# Minibinder variants against a hemerythrin-like protein

A single histidine, set beside two lysines, stands out in a largely helical, glutamate-rich site on the target, a hemerythrin-like domain-containing protein from Bacteroidota. A 75-residue minibinder meets this site mainly through its second and third helices. All structures and outcomes here are computed, and none is measured.

Target sequence: MENTVIYDSDLHFEHKQWKRELEFWQDELKTFKHRLSELIGRYEDQEVLAKLEHFQNEFILHGSIIEELEETIDEHESNMAEHSKVGEEALDVALVNKHVEFRKKMETQRQIYADLKKNFYEFLTEYWT

Starting binder: GPSPEEVLREVRALGRRRIAESRGNKRPFRERQLGRLVARFLRQVEAARTDGRAARFLPRAKEDFVFEARVALRN

Computed backbone of the complex, before any changes:
């Protein structure tokens, strides 16, 4: 009589994948901020500066969101470590539910970030040439 | 490494110098840049004071704050 169980190693693997993805997003944002700074240096027109400010605001916002997601993953890992210390091999439902909820947050943020990148690249093609 | 207060002082000095050099539309733009960077950093410092897990990110937050200020305010 063996029930289906969920092990912390299953959740740990997904956490590592998300951490790598979030670190990649941080690196991409640094590149975009460099590009933005170059454009800010080239333009004095108020309409152009307003668009640049919009992207600057968006990159700062997304950087903060990425940090919050990274902090949440660390919290989940710490909670899983504490659960393991009390000798339980299977995770309780609350830990799994929080993990699933976080997966949805990652999916949503992934799409939002992808849309931001698309808009930024379109903006670049308009003003970089 | 430097304290949050030391890093904040460095970035504010850089920003105020850059704002003083700026003309026209760039001046209020630079003022808003500095304000947003400082506001974000202060939130990160406060989070680190109230949440031990957030404290793990403070060294990176300090490095990023200086990096972003130098990149954003240089040009």
């Amino acid at each position: 009589m063996e029930n289906t169980v969920i092990y912390d190693s299953d959740l740990h693997f997904e956490h590592k994948q998300w951490k790598r993805e979030l670190e990649f997003w941080q690196d991409e944002l640094k590149t975009f901020k460099h590009r933005l700074s170059e454009l800010i240096g080239r333009y004095e027109d108020q309409e152009v500066l307003a668009k640049l400010e919009h992207f600057q605001n968006e990159f700062i916002l997304h950087g903060s969101i990425i940090e919050e997601l990274e902090e949440t993953i660390d919290e989940h890992e710490s909670n899983m470590a504490e659960h393991s210390k009390v000798g339980e091999e299977a995770l309780d439902v609350a830990l799994v539910n929080k993990h699933v909820e976080f997966r949805k947050k990652m999916e949503t943020q992934r799409q939002i970030y992808a849309d931001l990148k698309k808009n930024f690249y379109e903006f670049l093609t308009e003003y970089w040439t | 490494g430097p304290s949050p207060e030391e890093v904040l002082r460095e970035v504010r000095a850089l920003g105020r110098r850059r704002i003083a050099e700026s003309r026209g539309n760039k001046r209020p733009f630079r003022e808003r840049q500095l304000g947003r960077l400082v506001a974000r950093f202060l939130r990160q410092v406060e989070a680190a004071r109230t949440d031990g897990r957030a404290a793990r990110f403070l060294p990176r937050a300090k490095e990023d704050f200086v990096f972003e200020a130098r990149v954003a305010l240089r040009n």

Mutations always refer to the binder. Each variant derives from the best design so far, the parent, and is compared with it.

## Helix 2 and the ends of helix 3

Variant p.Arg40Lys/p.Gln44Tyr/p.Arg53Thr has far lower predicted affinity than the parent. In the parent, Arg40 lies against target Ile60, hydrogen-bonds to target Ser64 and pairs with target Glu67. Binder Gln44 hydrogen-bonds to that glutamate, and Arg53 rests on target Glu75. The variant cannot be placed reliably, but disruption of these polar contacts is a possible cause.

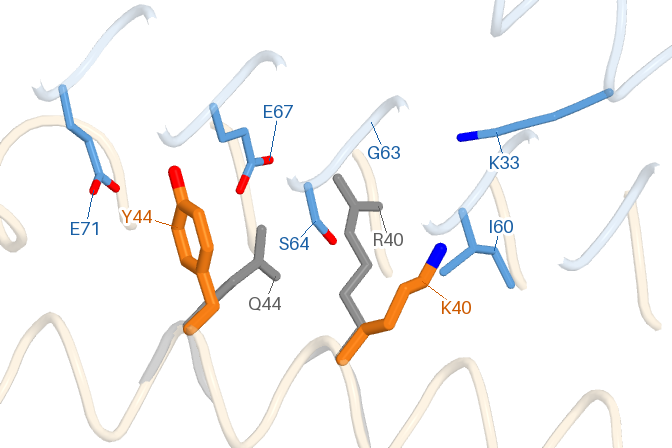
Mutations p.Arg40Lys/p.Gln44Tyr on the parent's pose near target Ile60, Ser64 and Glu67, with old side chains gray, new ones orange and target residues blue. Throughout, dashed lines are the polar contacts of just the one model drawn; the text counts only contacts that most of the models share.

With p.Lys26Val/p.Gln44Arg/p.Ala54His, predicted binding deteriorates sharply. The parent's Lys26 hydrogen-bonds to the target backbone at Ile40 and Tyr43, which a valine side chain cannot do. With three mutations and no dependable model, the loss cannot be assigned to that position alone.

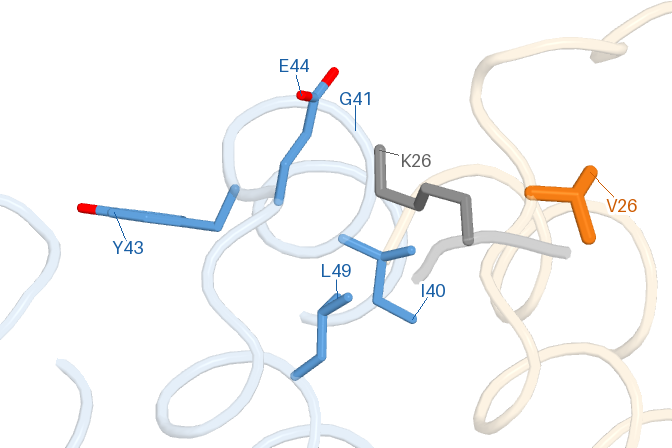
Mutation p.Lys26Val on the parent's pose, near target Ile40, Tyr43 and Glu44.

Given p.Phe29Arg/p.Arg32Tyr/p.Asn75Gln, the variant is expected to bind far less well than the parent. Binder Phe29 originally covers target Ile40, Leu49 and Glu53, while Arg32 forms a salt bridge with that glutamate. The new geometry is uncertain, but placing a charge on a hydrophobic patch while removing an ion pair is likely costly.

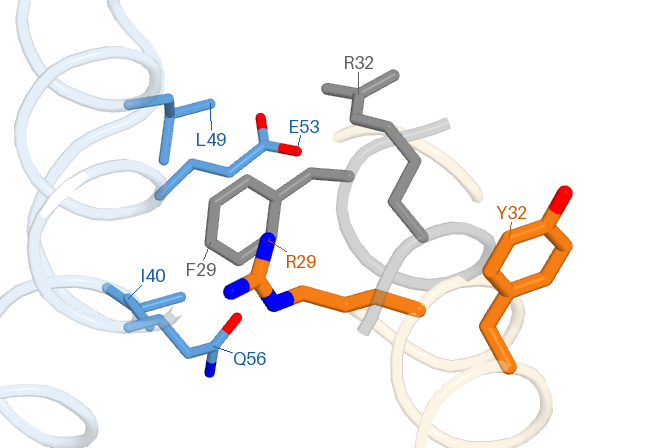
Mutations p.Phe29Arg/p.Arg32Tyr on the parent's pose, near target Ile40, Leu49 and Glu53.

The modelled interface after p.Arg32Asn/p.Gln33His/p.Arg36Leu is plausibly much less stable. Both parent arginines pair with target Glu53, and Arg36 also hydrogen-bonds to target Gln56 and Asn57. No reliable complex emerges, perhaps because the glutamate loses both positive partners together.

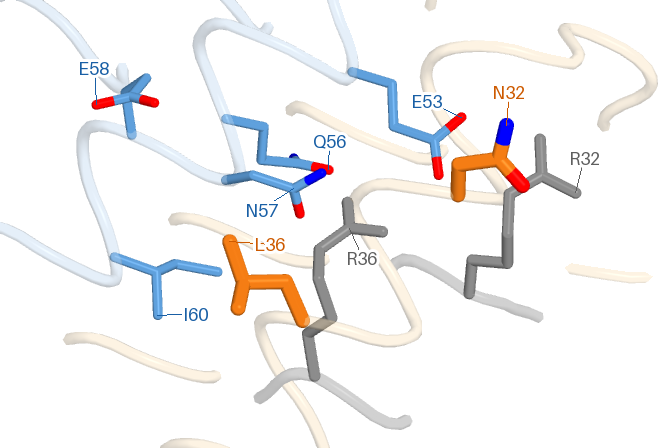
Mutations p.Arg32Asn/p.Arg36Leu on the parent's pose, near target Glu53, Gln56 and Asn57.

## Around the target loop

The predicted effect of p.Asn25Ala/p.Ala72Val/p.Arg74Pro on binding is strongly positive, and this variant becomes the parent. Binder Ala25 gives up a hydrogen bond to the backbone of target Glu44 but stays against target Gln46. Binder Val72 fits against target Gln56, which alanine only grazes, and Pro74 adds contact with target Ile40 and Gly41. Binder Gln33 gains a hydrogen bond to target Asn57, while Lys26 shifts one backbone bond from target Tyr43 to Gly41. Added packing may explain the gain, although no mutation is isolated.

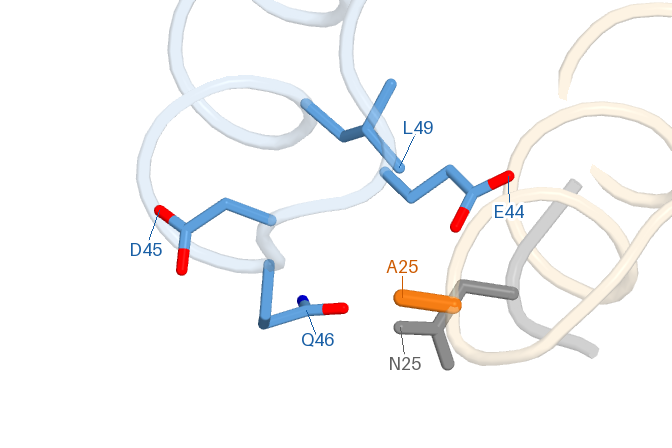
Mutation p.Asn25Ala beside target Glu44 and Gln46.

Variant p.Lys26Asn/p.Phe67Tyr/p.Val72Ile has much lower computed affinity than the new parent. Without a trustworthy pose, the reasons are conjectural. Asparagine may be too short to reach the target backbone at Ile40 and Gly41, and the larger tyrosine and isoleucine may crowd target His34 and Gln56, respectively.

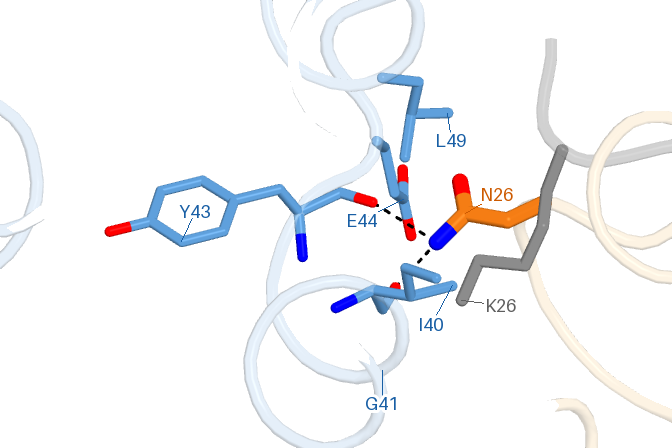
Mutation p.Lys26Asn beside target Ile40, Gly41 and Glu44.

## The glutamate cluster

With p.Phe57Arg, predicted binding improves, and the mutation is carried forward. Phenylalanine merely rests on target Glu71, whereas arginine lies along target Glu67 and Glu71 and forms a salt bridge with the latter. A long, positive side chain appears to suit this acidic surface better than an aromatic ring.

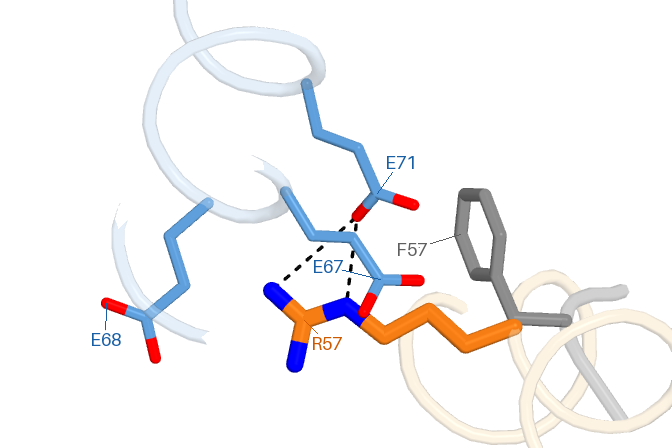
Mutation p.Phe57Arg beside target Glu67, Glu68 and Glu71.

Given p.Arg53Asn, the variant is expected to fall short of the parent in binding. Binder Arg53 forms salt bridges with target Glu71 and Glu75, while the shorter, neutral asparagine only brushes Glu71. Lost charge pairing probably accounts for the decline, and arginine stays.

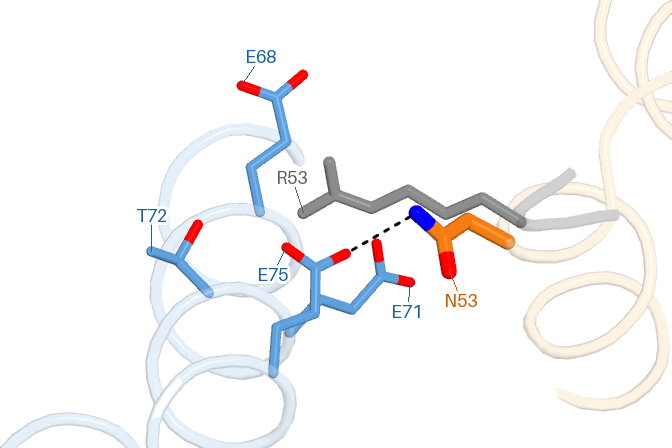
Mutation p.Arg53Asn beside target Glu71 and Glu75.

## Target Lys33, His34 and their surroundings

The modelled interface after p.Lys26Phe/p.Arg32Tyr/p.Phe67Glu is plausibly far less stable. The mutations remove the donor to the target backbone at Ile40 and Gly41, a charge paired with target Glu53, and the ring against target Lys33 and His34. Any of these could matter, and the variant's placement is unresolved.

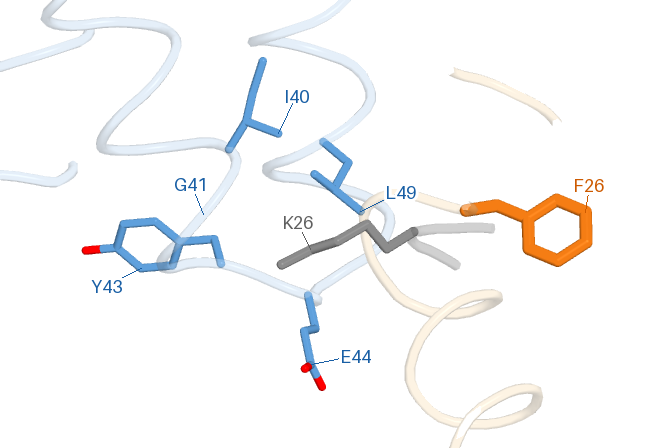
Mutation p.Lys26Phe on the parent's pose, near target Ile40, Gly41 and Glu44.

The predicted effect of p.Glu68Asp/p.Val71Ile/p.Pro74Ala on binding is positive, and all three mutations are kept. Binder Asp68 preserves the salt bridge to target Lys33 and the contact with target Ile60, but not the hydrogen bond to target Gln56. Binder Ile71 extends its packing from target Ser37 to Lys33 and His34. This broader coverage may outweigh reduced packing by binder Ala74 and Val72, though the contributions are not separated.

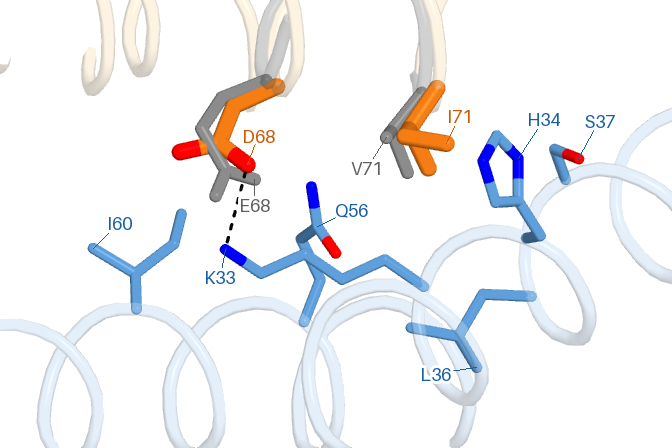
Mutations p.Glu68Asp/p.Val71Ile beside target Lys33, His34, Ser37 and Ile60.

## The centre of the site and its flanks

Variant p.Arg36Ala has predicted affinity similar to that of the parent, which is retained. In this parent, Arg36 only skims target Glu53 and Asn57, and alanine makes no lasting contact. The arginine therefore seems dispensable in this background.

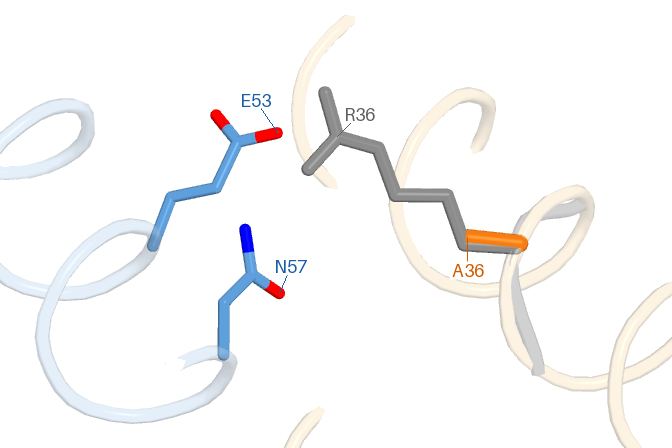
Mutation p.Arg36Ala beside target Glu53 and Asn57.

With p.Lys26Arg/p.Gln33Leu/p.Glu63Arg, computed binding deteriorates greatly. Leucine cannot reproduce the hydrogen bond from binder Gln33 to target Asn57, and arginine may fit the backbone of target Ile40 less well than lysine. Binder Glu63 has no persistent target contact to lose. No reliable pose is available to test these explanations.

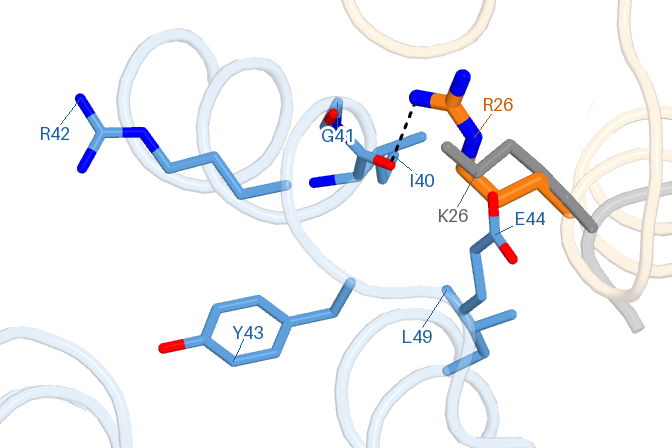
Mutation p.Lys26Arg beside target Ile40, Gly41 and Glu44.

Given p.Gln33Thr/p.Arg40Tyr/p.Val72Asn, binding is expected to fall far short of the parent's. Binder Tyr40 and Asn72 gain hydrogen bonds to target Ser64 and Gln56, respectively. However, binder Thr33 loses glutamine's contacts with target Glu53 and Asn57, and binder Arg53 and Arg57 no longer pair with target Glu71. The new bonds apparently do not compensate.

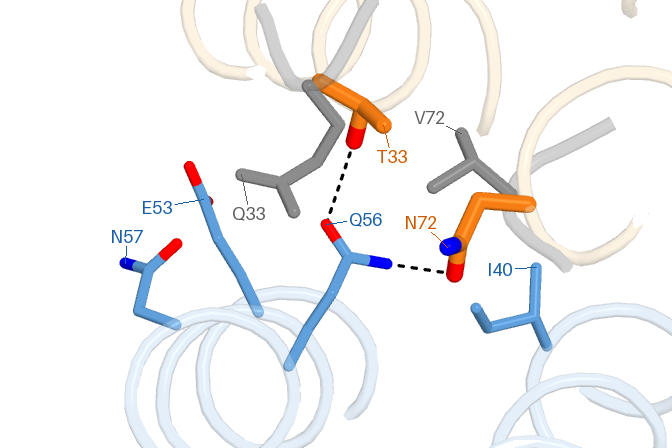
Mutations p.Gln33Thr/p.Val72Asn beside target Glu53, Gln56 and Asn57.

The modelled interface after p.Arg32Leu/p.Arg40Thr/p.Ala74Val is plausibly less stable. Binder Leu32 cannot form the salt bridge to target Glu53, Thr40 loses contact with target Ile60, and Val74 finds no steady partner. Binder Asp64 also comes close to target Glu67, which may add repulsion.

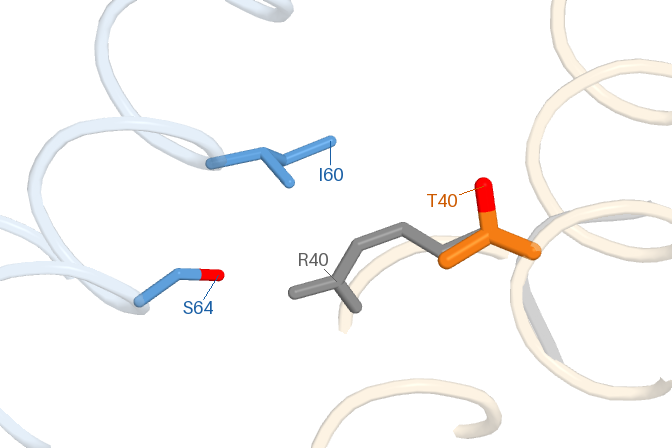
Mutation p.Arg40Thr beside target Ile60 and Ser64.

The predicted effect of p.Gln33Met/p.Arg36Ala/p.Ile71Ala on binding is strongly negative. Because p.Arg36Ala alone is about neutral, suspicion falls on the other mutations, although the complex cannot be modelled with confidence. Methionine lacks the amide that bonds to target Asn57, and alanine is probably too small to replace isoleucine across target Lys33, His34 and Ser37.

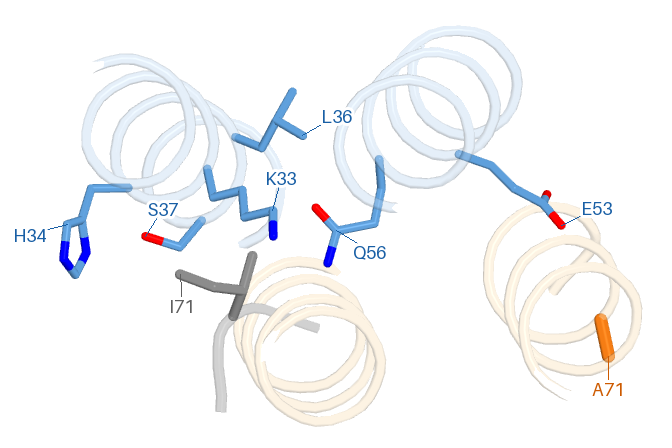
Mutation p.Ile71Ala on the parent's pose, near target Lys33, His34 and Ser37.

Variant p.Arg40Asp/p.Arg57His/p.Asp68Tyr has far lower predicted affinity than the parent. It removes charges that pair with target Glu71 and Lys33, and puts a carboxylate where arginine lies on target Ile60. Poorer charge complementarity is a reasonable inference, but the bound arrangement is uncertain.

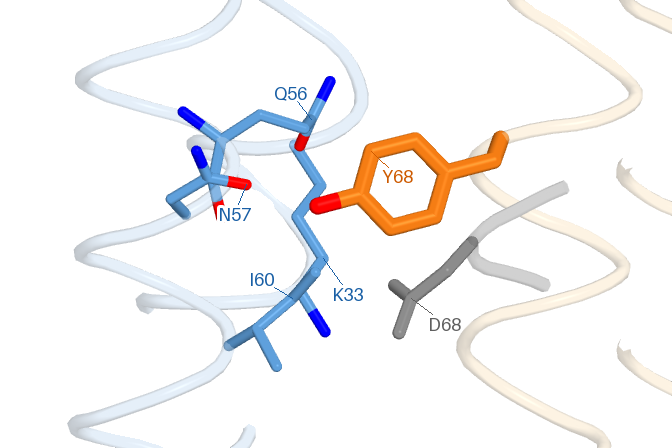
Mutation p.Asp68Tyr beside target Lys33, Gln56 and Ile60.

## The whole interface

The best design is p.Asn25Ala/p.Phe57Arg/p.Glu68Asp/p.Val71Ile/p.Ala72Val/p.Arg74Ala. Its interface is modelled with confidence, and it is predicted to bind far better than the starting binder.

Final binder: GPSPEEVLREVRALGRRRIAESRGAKRPFRERQLGRLVARFLRQVEAARTDGRAARRLPRAKEDFVFDARIVLAN

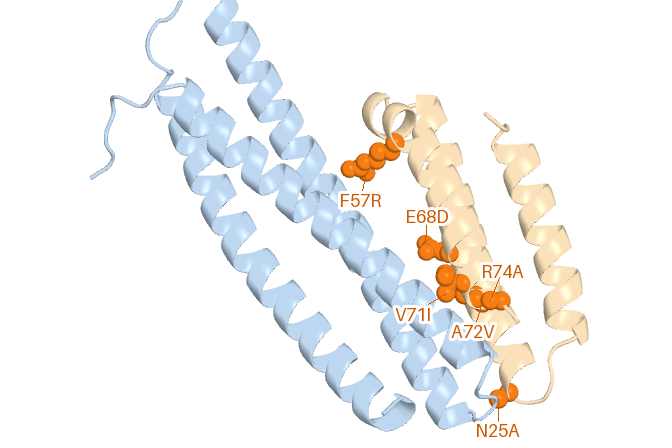
The final complex, with the target pale blue, the binder pale orange and side chains that differ from the start as orange spheres.

The predictions favor long, positive side chains facing target Glu67, Glu70 and Glu71. Single mutations support arginine at binder positions 53 and 57, and the model also pairs binder Arg60 with target Glu70. Around target Lys33 and His34, the favored combination is an acid at binder position 68 with bulky hydrophobic residues, here Phe67 and Ile71.

On binder helix 2, the models favor Lys26 reaching the backbone of target Ile40, Phe29 covering target Ile40 and Leu49, Arg32 pairing with target Glu53, Gln33 bonding to target Asn57, and Arg40 lying on target Ile60. These preferences, like those around target Lys33, rest on contacts and combined mutations and are less certain. Binder position 36 tolerates alanine in the final background.

The predictions argue against removing salt bridges, putting charges in place of binder Phe29 or Phe67, shrinking Ile71, or giving up the hydrogen bonds of Lys26 and Gln33.